# Fitting a nanobody to a viral ACB domain

A surface that mixes greasy and charged side chains poses an awkward problem: a binder must cover the greasy ones without stranding the charges away from water. This site, on the ACB domain-containing protein of Florenciella sp. virus SA2, sets leucines, a methionine and a phenylalanine among lysines and acidic residues. All structures and binding effects here were computed and would need confirming by experiment.

Target sequence: MNKSNLENKFDMSCMLIKTLVRPPSDKDLLYLYGMYKQATIGNCNDVEPSKFNMKQHAKWEAWSMKKDIHKSVAMAFYIAKVDEIFVALNKR

Starting nanobody: EVKLVESGGGLVQPGGSLRLSCAASGSNSRFFIMGWYRQTPGKQRDLVADINSFRRTNYGDSVKGRFTISRDNTKNTVYLQMNSLKPEDTAVYYCYGDDLFDGEYWGQGTQVTVSS

Predicted starting complex, target first:
């Protein structure tokens, strides 16, 4: 079964973001993480971690806030954010 | 290679103050979380304070109201202002940094001694 055009673009965007020498901001990284999890798994069903575990909580929150976004829409949002990051780098 | 370098430890009398600093050195070191743990001999490291890149903070119960953590994201540096020091605050203080997807990094530790 062939992947859709959207799925191919999503896979490419995941590969492209890993090519960056300087990582995106933490805000952008959390946005991408949340959309990636929503696109690949769907709604977060994990129990909210303790707020003292700030890394795990930030990741859980980023995913949980994408609740009910359809997987295909989450893919589109992920692709758009990666494009935005690369456009910003090209403007210098 | 990323290194965490602490400074500001030393000997201080009860009621005194110290300011600890920890700078991440190495190419483009940036951490989501930076903070401080402390350890006395024979015990586990305990959280003193940490702060994320959005400046949300945690404090250990025994230091709330007396210690203030802050960070300078442009210098990749975390600071711990320690006021109203007590003998119970005597420990080795370890800087740490943690990134969203990478592992933890620890400093070598700096001794803080609160004694008359």
């Amino acid at each position: 079964m062939n992947k859709s055009n959207l799925e191919n673009k999503f896979d490419m965007s995941c590969m492209l973001i890993k090519t960056l020498v300087r990582p995106p901001s933490d805000k952008d990284l959390l946005y991408l993480y949340g959309m990636y999890k929503q696109a690949t798994i769907g709604n977060c069903n994990d129990v909210e971690p303790s707020k003292f575990n700030m890394k795990q909580h930030a990741k859980w929150e980023a995913w949980s806030m994408k609740k009910d976004i359809h997987k295909s829409v989450a893919m589109a949002f992920y692709i758009a954010k990666v494009d935005e990051i690369f456009v910003a780098l090209n403007k210098r | 290679e990323v290194k965490l370098v602490e400074s500001g430890g030393g000997l201080v009398q009860p009621g005194g103050s110290l300011r600890l600093s920890c700078a991440a050195s190495g190419s483009n070191s940036r951490f989501f979380i930076m903070g401080w743990y402390r350890q006395t001999p024979g015990k586990q490291r305990d959280l003193v304070a940490d702060i994320n890149s959005f400046r949300r903070t945690n404090y250990g119960d025994s230091v709330k109201g007396r210690f203030t953590i802050s960070r300078d994201n442009t210098k990749n540096t975390v600071y711990l202002q320690m006021n109203s020091l007590k003998p119970e605050d005597t420990a080795v203080y370890y800087c740490y940094g943690d990134d969203l997807f990478d592992g933890e990094y620890w400093g070598q530790g700096t001794q803080v001694t609160v004694s008359s």

Residues are numbered sequentially along each chain, not by an antibody scheme. Each candidate carried one or two swaps in the binder and was compared with the working design, the best one up to that point.

## The loops facing Met54, Lys55 and Asp26

The first candidate changed Asn52 to Thr in CDR2, where the asparagine lay against the target's Met54. With this swap, predicted binding appeared greatly diminished. No reliable bound arrangement emerged, and the swap was dropped. Threonine branches close to the backbone and lacks the amide, and either difference may have mattered.

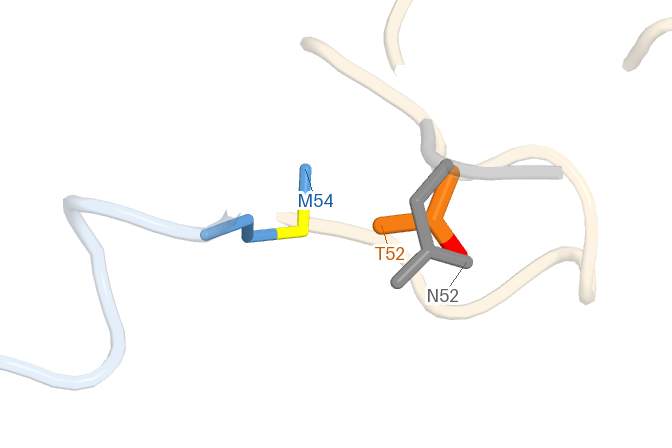
Asn52 to Thr, overlaid on the earlier pose beside Met54, with the old side chain gray, the new one orange and target residues blue. Dashes in these pictures mark polar contacts in a single prediction; the text goes by what most predictions agree on, which may be fewer bonds.

Next came Arg30 to Ser with Phe32 to Tyr, both in CDR1. The arginine formed a salt bridge with the target's Asp26 and a hydrogen bond to its Pro24 backbone, while the phenylalanine rested on its Asp26, Lys55 and Ala58. The modelled interface was far worse than the working design's. The binder's placement became uncertain. Serine lacks arginine's reach and charge, but the added tyrosine hydroxyl could also have contributed.

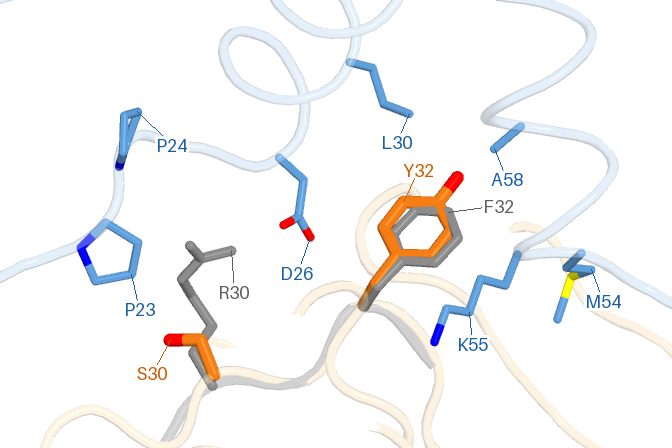
Arg30 to Ser and Phe32 to Tyr, overlaid near target Pro24, Asp26, Lys55 and Ala58.

Another candidate paired Asn52 to Leu, beside the target's Met54, with Asp98 to Tyr in CDR3, where the aspartate made a salt bridge with the target's Lys55. Together they were predicted to make the nanobody bind far worse. No dependable complex was found. Tyrosine cannot replace that charge pairing, though the pair of swaps left the cause open.

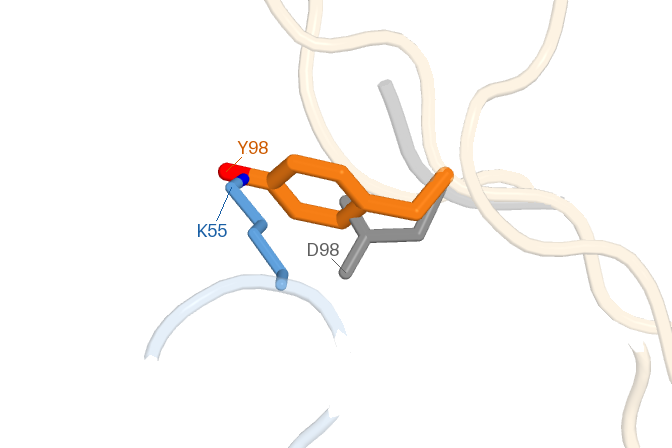
Asp98 to Tyr, overlaid near target Lys55.

Arg30 to Lys and Phe32 to Thr then altered the residue bridging to the target's Asp26 and the ring on its Lys55 and Ala58. The expected effect on affinity was strongly detrimental. The model settled on no clear pose. Lysine keeps the charge but not arginine's broad hydrogen-bonding head, and threonine covers much less surface than a ring, so either could have been responsible.

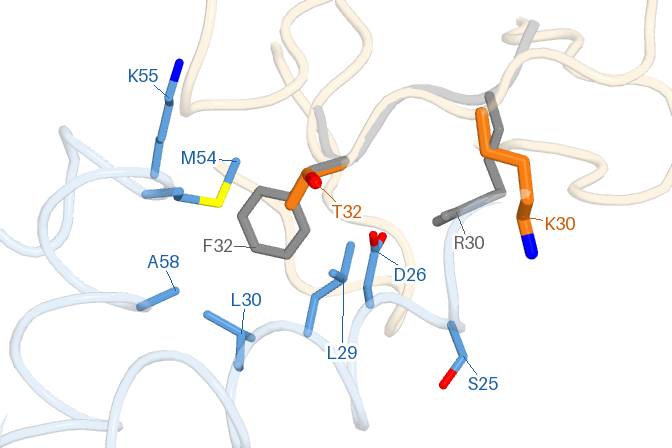
Arg30 to Lys and Phe32 to Thr, overlaid near target Asp26, Lys55 and Ala58.

Ile33 to Trp replaced a CDR1 side chain that touched the target's Met54 and Lys55. Compared with the working design, it produced much looser predicted binding. The complex could not be modelled with confidence, plausibly because the bulky indole had too little room.

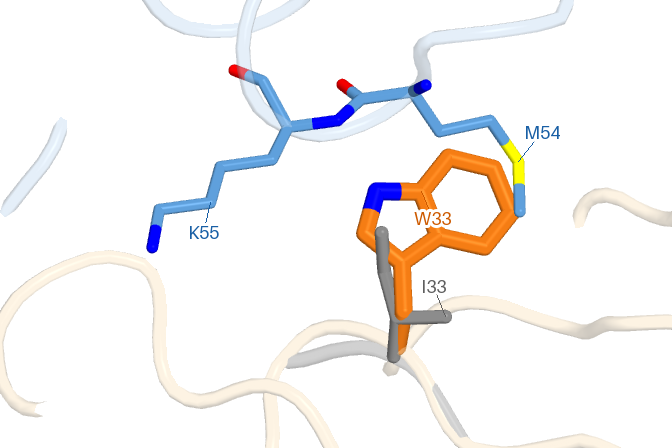
Ile33 to Trp, overlaid near target Met54 and Lys55.

Asn52 to Leu was then tried alone, at the contact with the target's Met54. This variant was computed to be a much weaker binder. It too lacked a trustworthy pose. Since neither threonine nor leucine substituted, the amide may help shape CDR2. This swap also sufficed to explain the earlier result with Asp98 to Tyr, leaving that change unjudged.

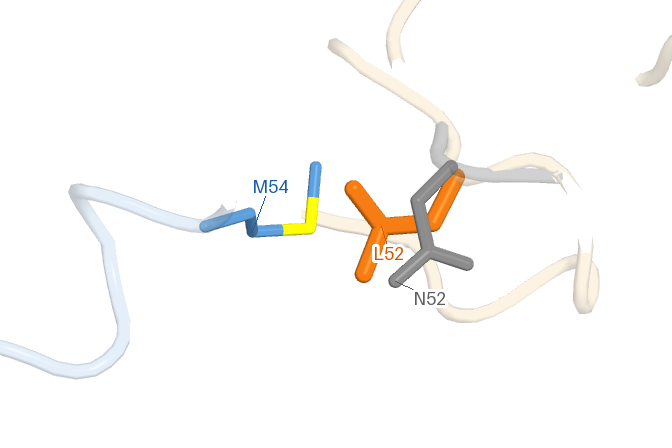
Asn52 to Leu, overlaid near target Met54.

## The flanks of the site and the Met54 patch

Phe101 to Ala removed a CDR3 ring that lay on the target's Leu29, Tyr33 and Lys59. With alanine there, predicted binding appeared diminished, though less severely than in the preceding candidates. The docking was uncertain, and a methyl group probably left too much greasy surface uncovered.

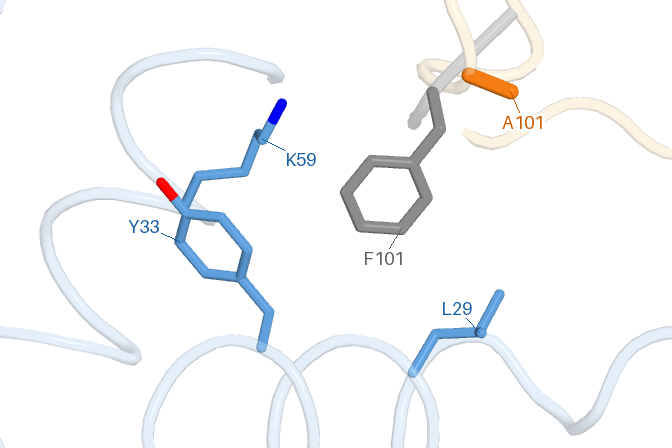
Phe101 to Ala, overlaid near target Leu29, Tyr33 and Lys59.

Arg30 to Tyr changed only the residue holding the target's Asp26 and Pro24 backbone. The predicted interface was far worse than the working design's. No convincing pose remained. This isolated swap suggested that arginine's charge and multiple hydrogen-bond donors mattered. The starting sequence was still the working design.

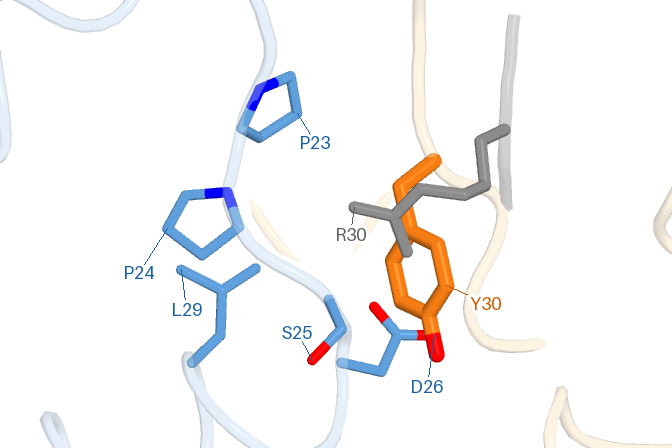
Arg30 to Tyr, overlaid near target Pro23, Pro24 and Asp26.

Asp50 to Asn altered a CDR2 residue in contact with the target's Met54. The swap was predicted to make the nanobody bind better, and it was carried forward. Asn50 still touched Met54, while the binder's Asn58 lost its hydrogen bond to the target's Phe52 backbone. The contacts did not explain the gain, but a neutral amide is probably cheaper to bury against methionine than a carboxylate.

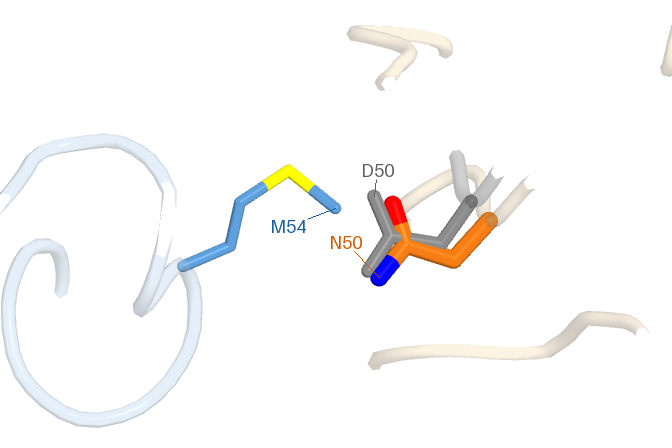
Asp50 to Asn beside target Met54.

On that background, Phe32 to Tyr was combined with Asp98 to Val. The ring had rested on the target's Asp26, Lys55 and Ala58, and the aspartate had paired with that same lysine. The expected effect on affinity was severely detrimental. No reliable arrangement was found. Losing the salt bridge or burying a hydroxyl could each account for this.

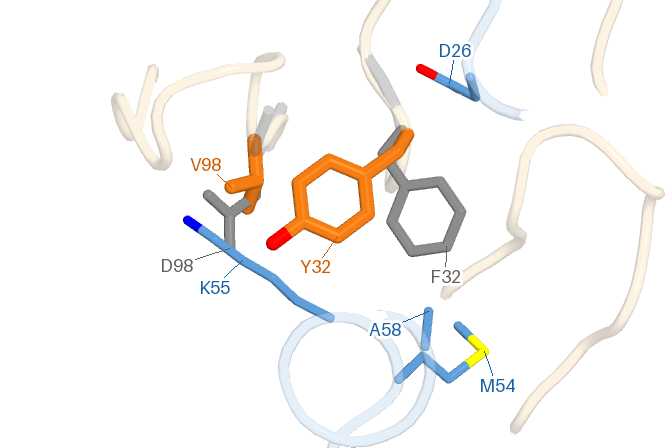
Phe32 to Tyr and Asp98 to Val, overlaid near target Asp26, Lys55 and Ala58.

Ser53 to Glu came with Leu100 to Ile. The CDR2 serine hydrogen-bonded to the target's Asp26. The CDR3 leucine touched the target's Asp26, Leu29 and Leu30, and its backbone hydrogen-bonded to Lys59. The pair produced far looser predicted binding than the working design. The pose was unresolved. Glutamate would likely repel Asp26, although isoleucine's different branching could not be ruled out.

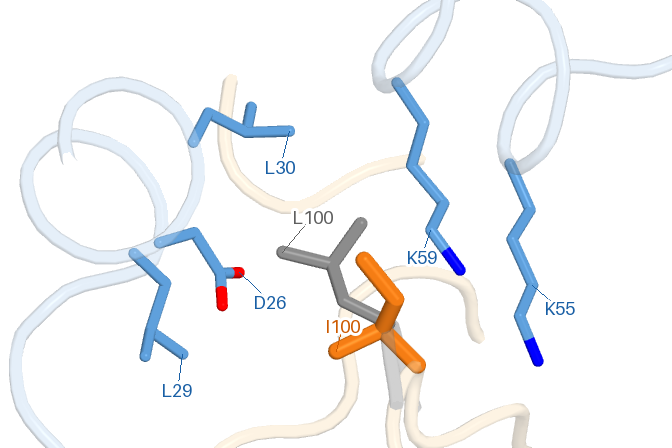
Leu100 to Ile, overlaid near target Asp26, Leu29, Leu30 and Lys59.

Asn50 to Leu put a hydrocarbon where the amide met the target's Met54. The variant was modelled as a much weaker binder and was set aside. Leucine kept that contact, but CDR3 shifted: the binder's Leu100 and Asp102 lost backbone hydrogen bonds to the target's Lys59 and Lys55, respectively, and its Asp99 no longer sat near the target's Asp26. Position 50 seemed to suit a side chain that was neutral yet polar.

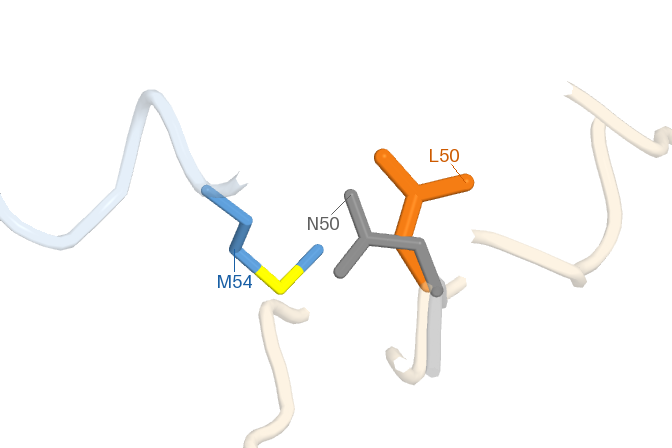
Asn50 to Leu beside target Met54.

Ile33 to Val trimmed one carbon from the side chain touching the target's Met54 and Lys55. Predicted binding appeared enhanced, and valine joined the working design. Val33 touched only Met54, and the binder's Arg30 lost a contact with the target's Ser25. However, the binder's Asn50 and Asn58 gained hydrogen bonds to the backbone of the target's Phe52 and Lys51, respectively. The smaller residue may have let CDR2 settle closer, consistent with tryptophan crowding this spot.

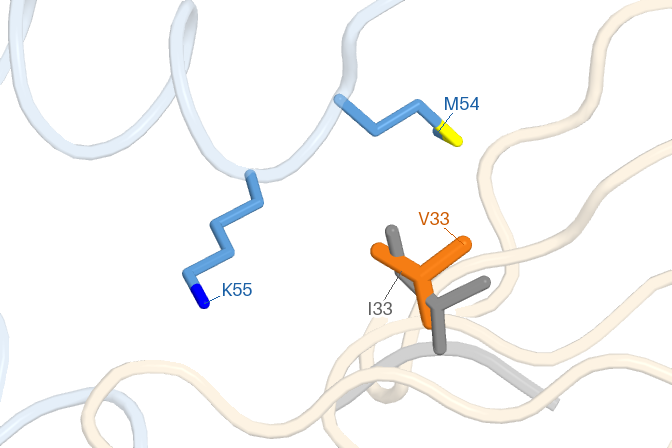
Ile33 to Val near target Met54 and Lys55.

## Asp26 and the neighboring leucines

Asp99 to Asn and Leu100 to Phe were made together. The aspartate sat near the like charge of the target's Asp26, with its backbone hydrogen-bonded to Lys55. The leucine covered the target's Asp26, Leu29 and Leu30, with a backbone bond to Lys59. The predicted interface was better than the working design's, and both swaps were kept.

Asn99 retained its backbone bond without the charge conflict. Phe100 gave up its backbone bond but extended the packing to the target's Lys55 and Lys59. The binder's Phe101 traded the target's Tyr33 and Lys59 for Pro23, and its Asp102 lost the bond to Lys55. Reduced repulsion and broader coverage were both plausible causes, and neither was tested alone.

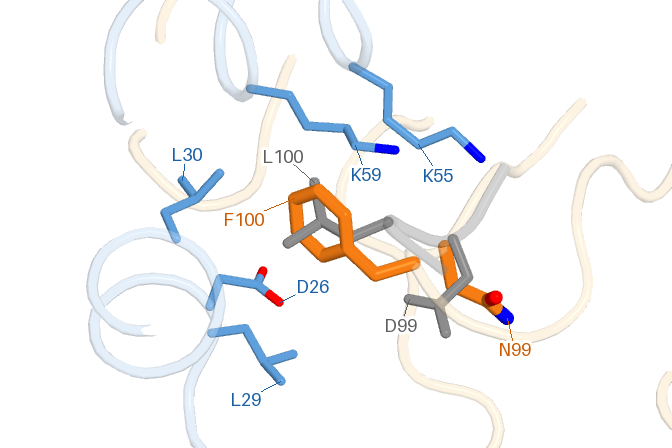
Asp99 to Asn and Leu100 to Phe near target Asp26, Leu29, Leu30, Lys55 and Lys59.

Phe54 to Lys replaced a CDR2 ring lying across the target's Asp26, Lys27 and Leu30. It was predicted to make the nanobody bind far worse. Lys54 found no lasting partner. The binder's Ser53 lost its bond to the target's Asp26 and its Phe101 left Leu29, although its Phe32 gained contact with Met54. A flexible cation was probably a poor cover for a leucine flanked by another lysine.

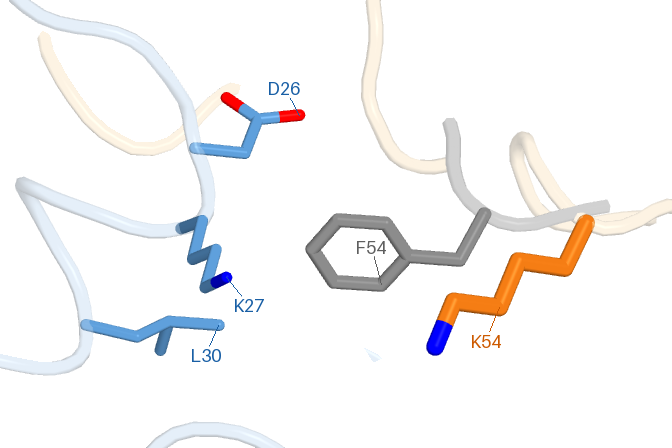
Phe54 to Lys near target Asp26, Lys27 and Leu30.

Arg30 to Asn was paired with Phe100 to Leu. The arginine now held the target's Asp26 and the backbone of Pro23 and Pro24, while the ring spanned its Asp26, Leu29, Leu30, Lys55 and Lys59. The expected effect on affinity was detrimental, and neither swap was kept. Asn30 made no stable contact, and Leu100 no longer packed against the lysines. Backbone bonds from the binder's Leu100 and Asp102 returned, but its Asp98 lost packing on the target's Lys55. Either shortened side chain could have contributed.

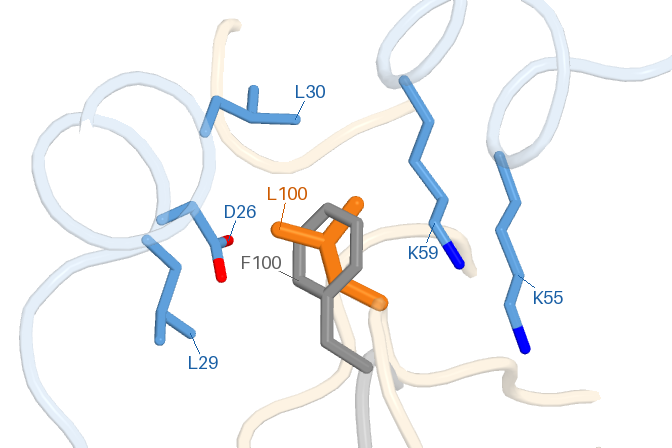
Phe100 to Leu near target Asp26, Leu29, Leu30, Lys55 and Lys59.

## What the target wants from a binder

The best design carried Ile33 to Val, Asp50 to Asn, Asp99 to Asn and Leu100 to Phe. It was predicted to bind far better than the start, with a confidently modelled interface.

Final nanobody: EVKLVESGGGLVQPGGSLRLSCAASGSNSRFFVMGWYRQTPGKQRDLVANINSFRRTNYGDSVKGRFTISRDNTKNTVYLQMNSLKPEDTAVYYCYGDNFFDGEYWGQGTQVTVSS

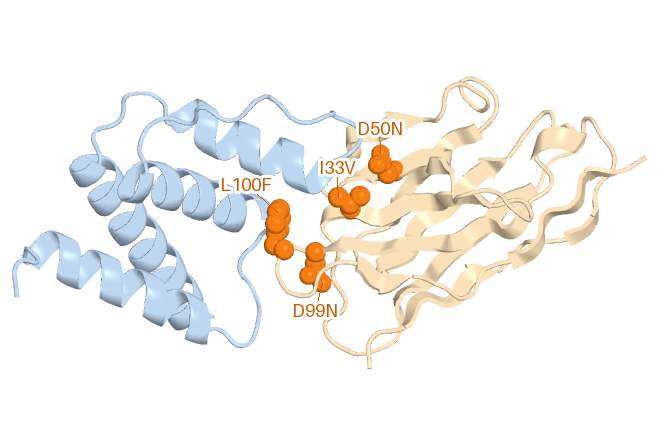
The final complex, with the target pale blue, the binder pale orange and side chains that differ from the start as orange spheres.

Around the target's Asp26, the predictions favored a long cationic donor, the binder's Arg30, and aromatic cover for the nearby leucines from its Phe54 and Phe101. They also favored Asn99 with Phe100, though only as a pair. Beside the target's Met54, they favored a compact valine at binder position 33 and neutral amides at 50 and 52. The binder's Phe32, Ser53 and Asp98 supplied packing, a hydrogen bond and a salt bridge, but were never changed alone.

The predictions argued against bulk at 33, leucine at 50 or 52, threonine at 52, and giving up Arg30 or the rings at 54 and 101. More tentatively, they discouraged placing acidic side chains near the target's Asp26.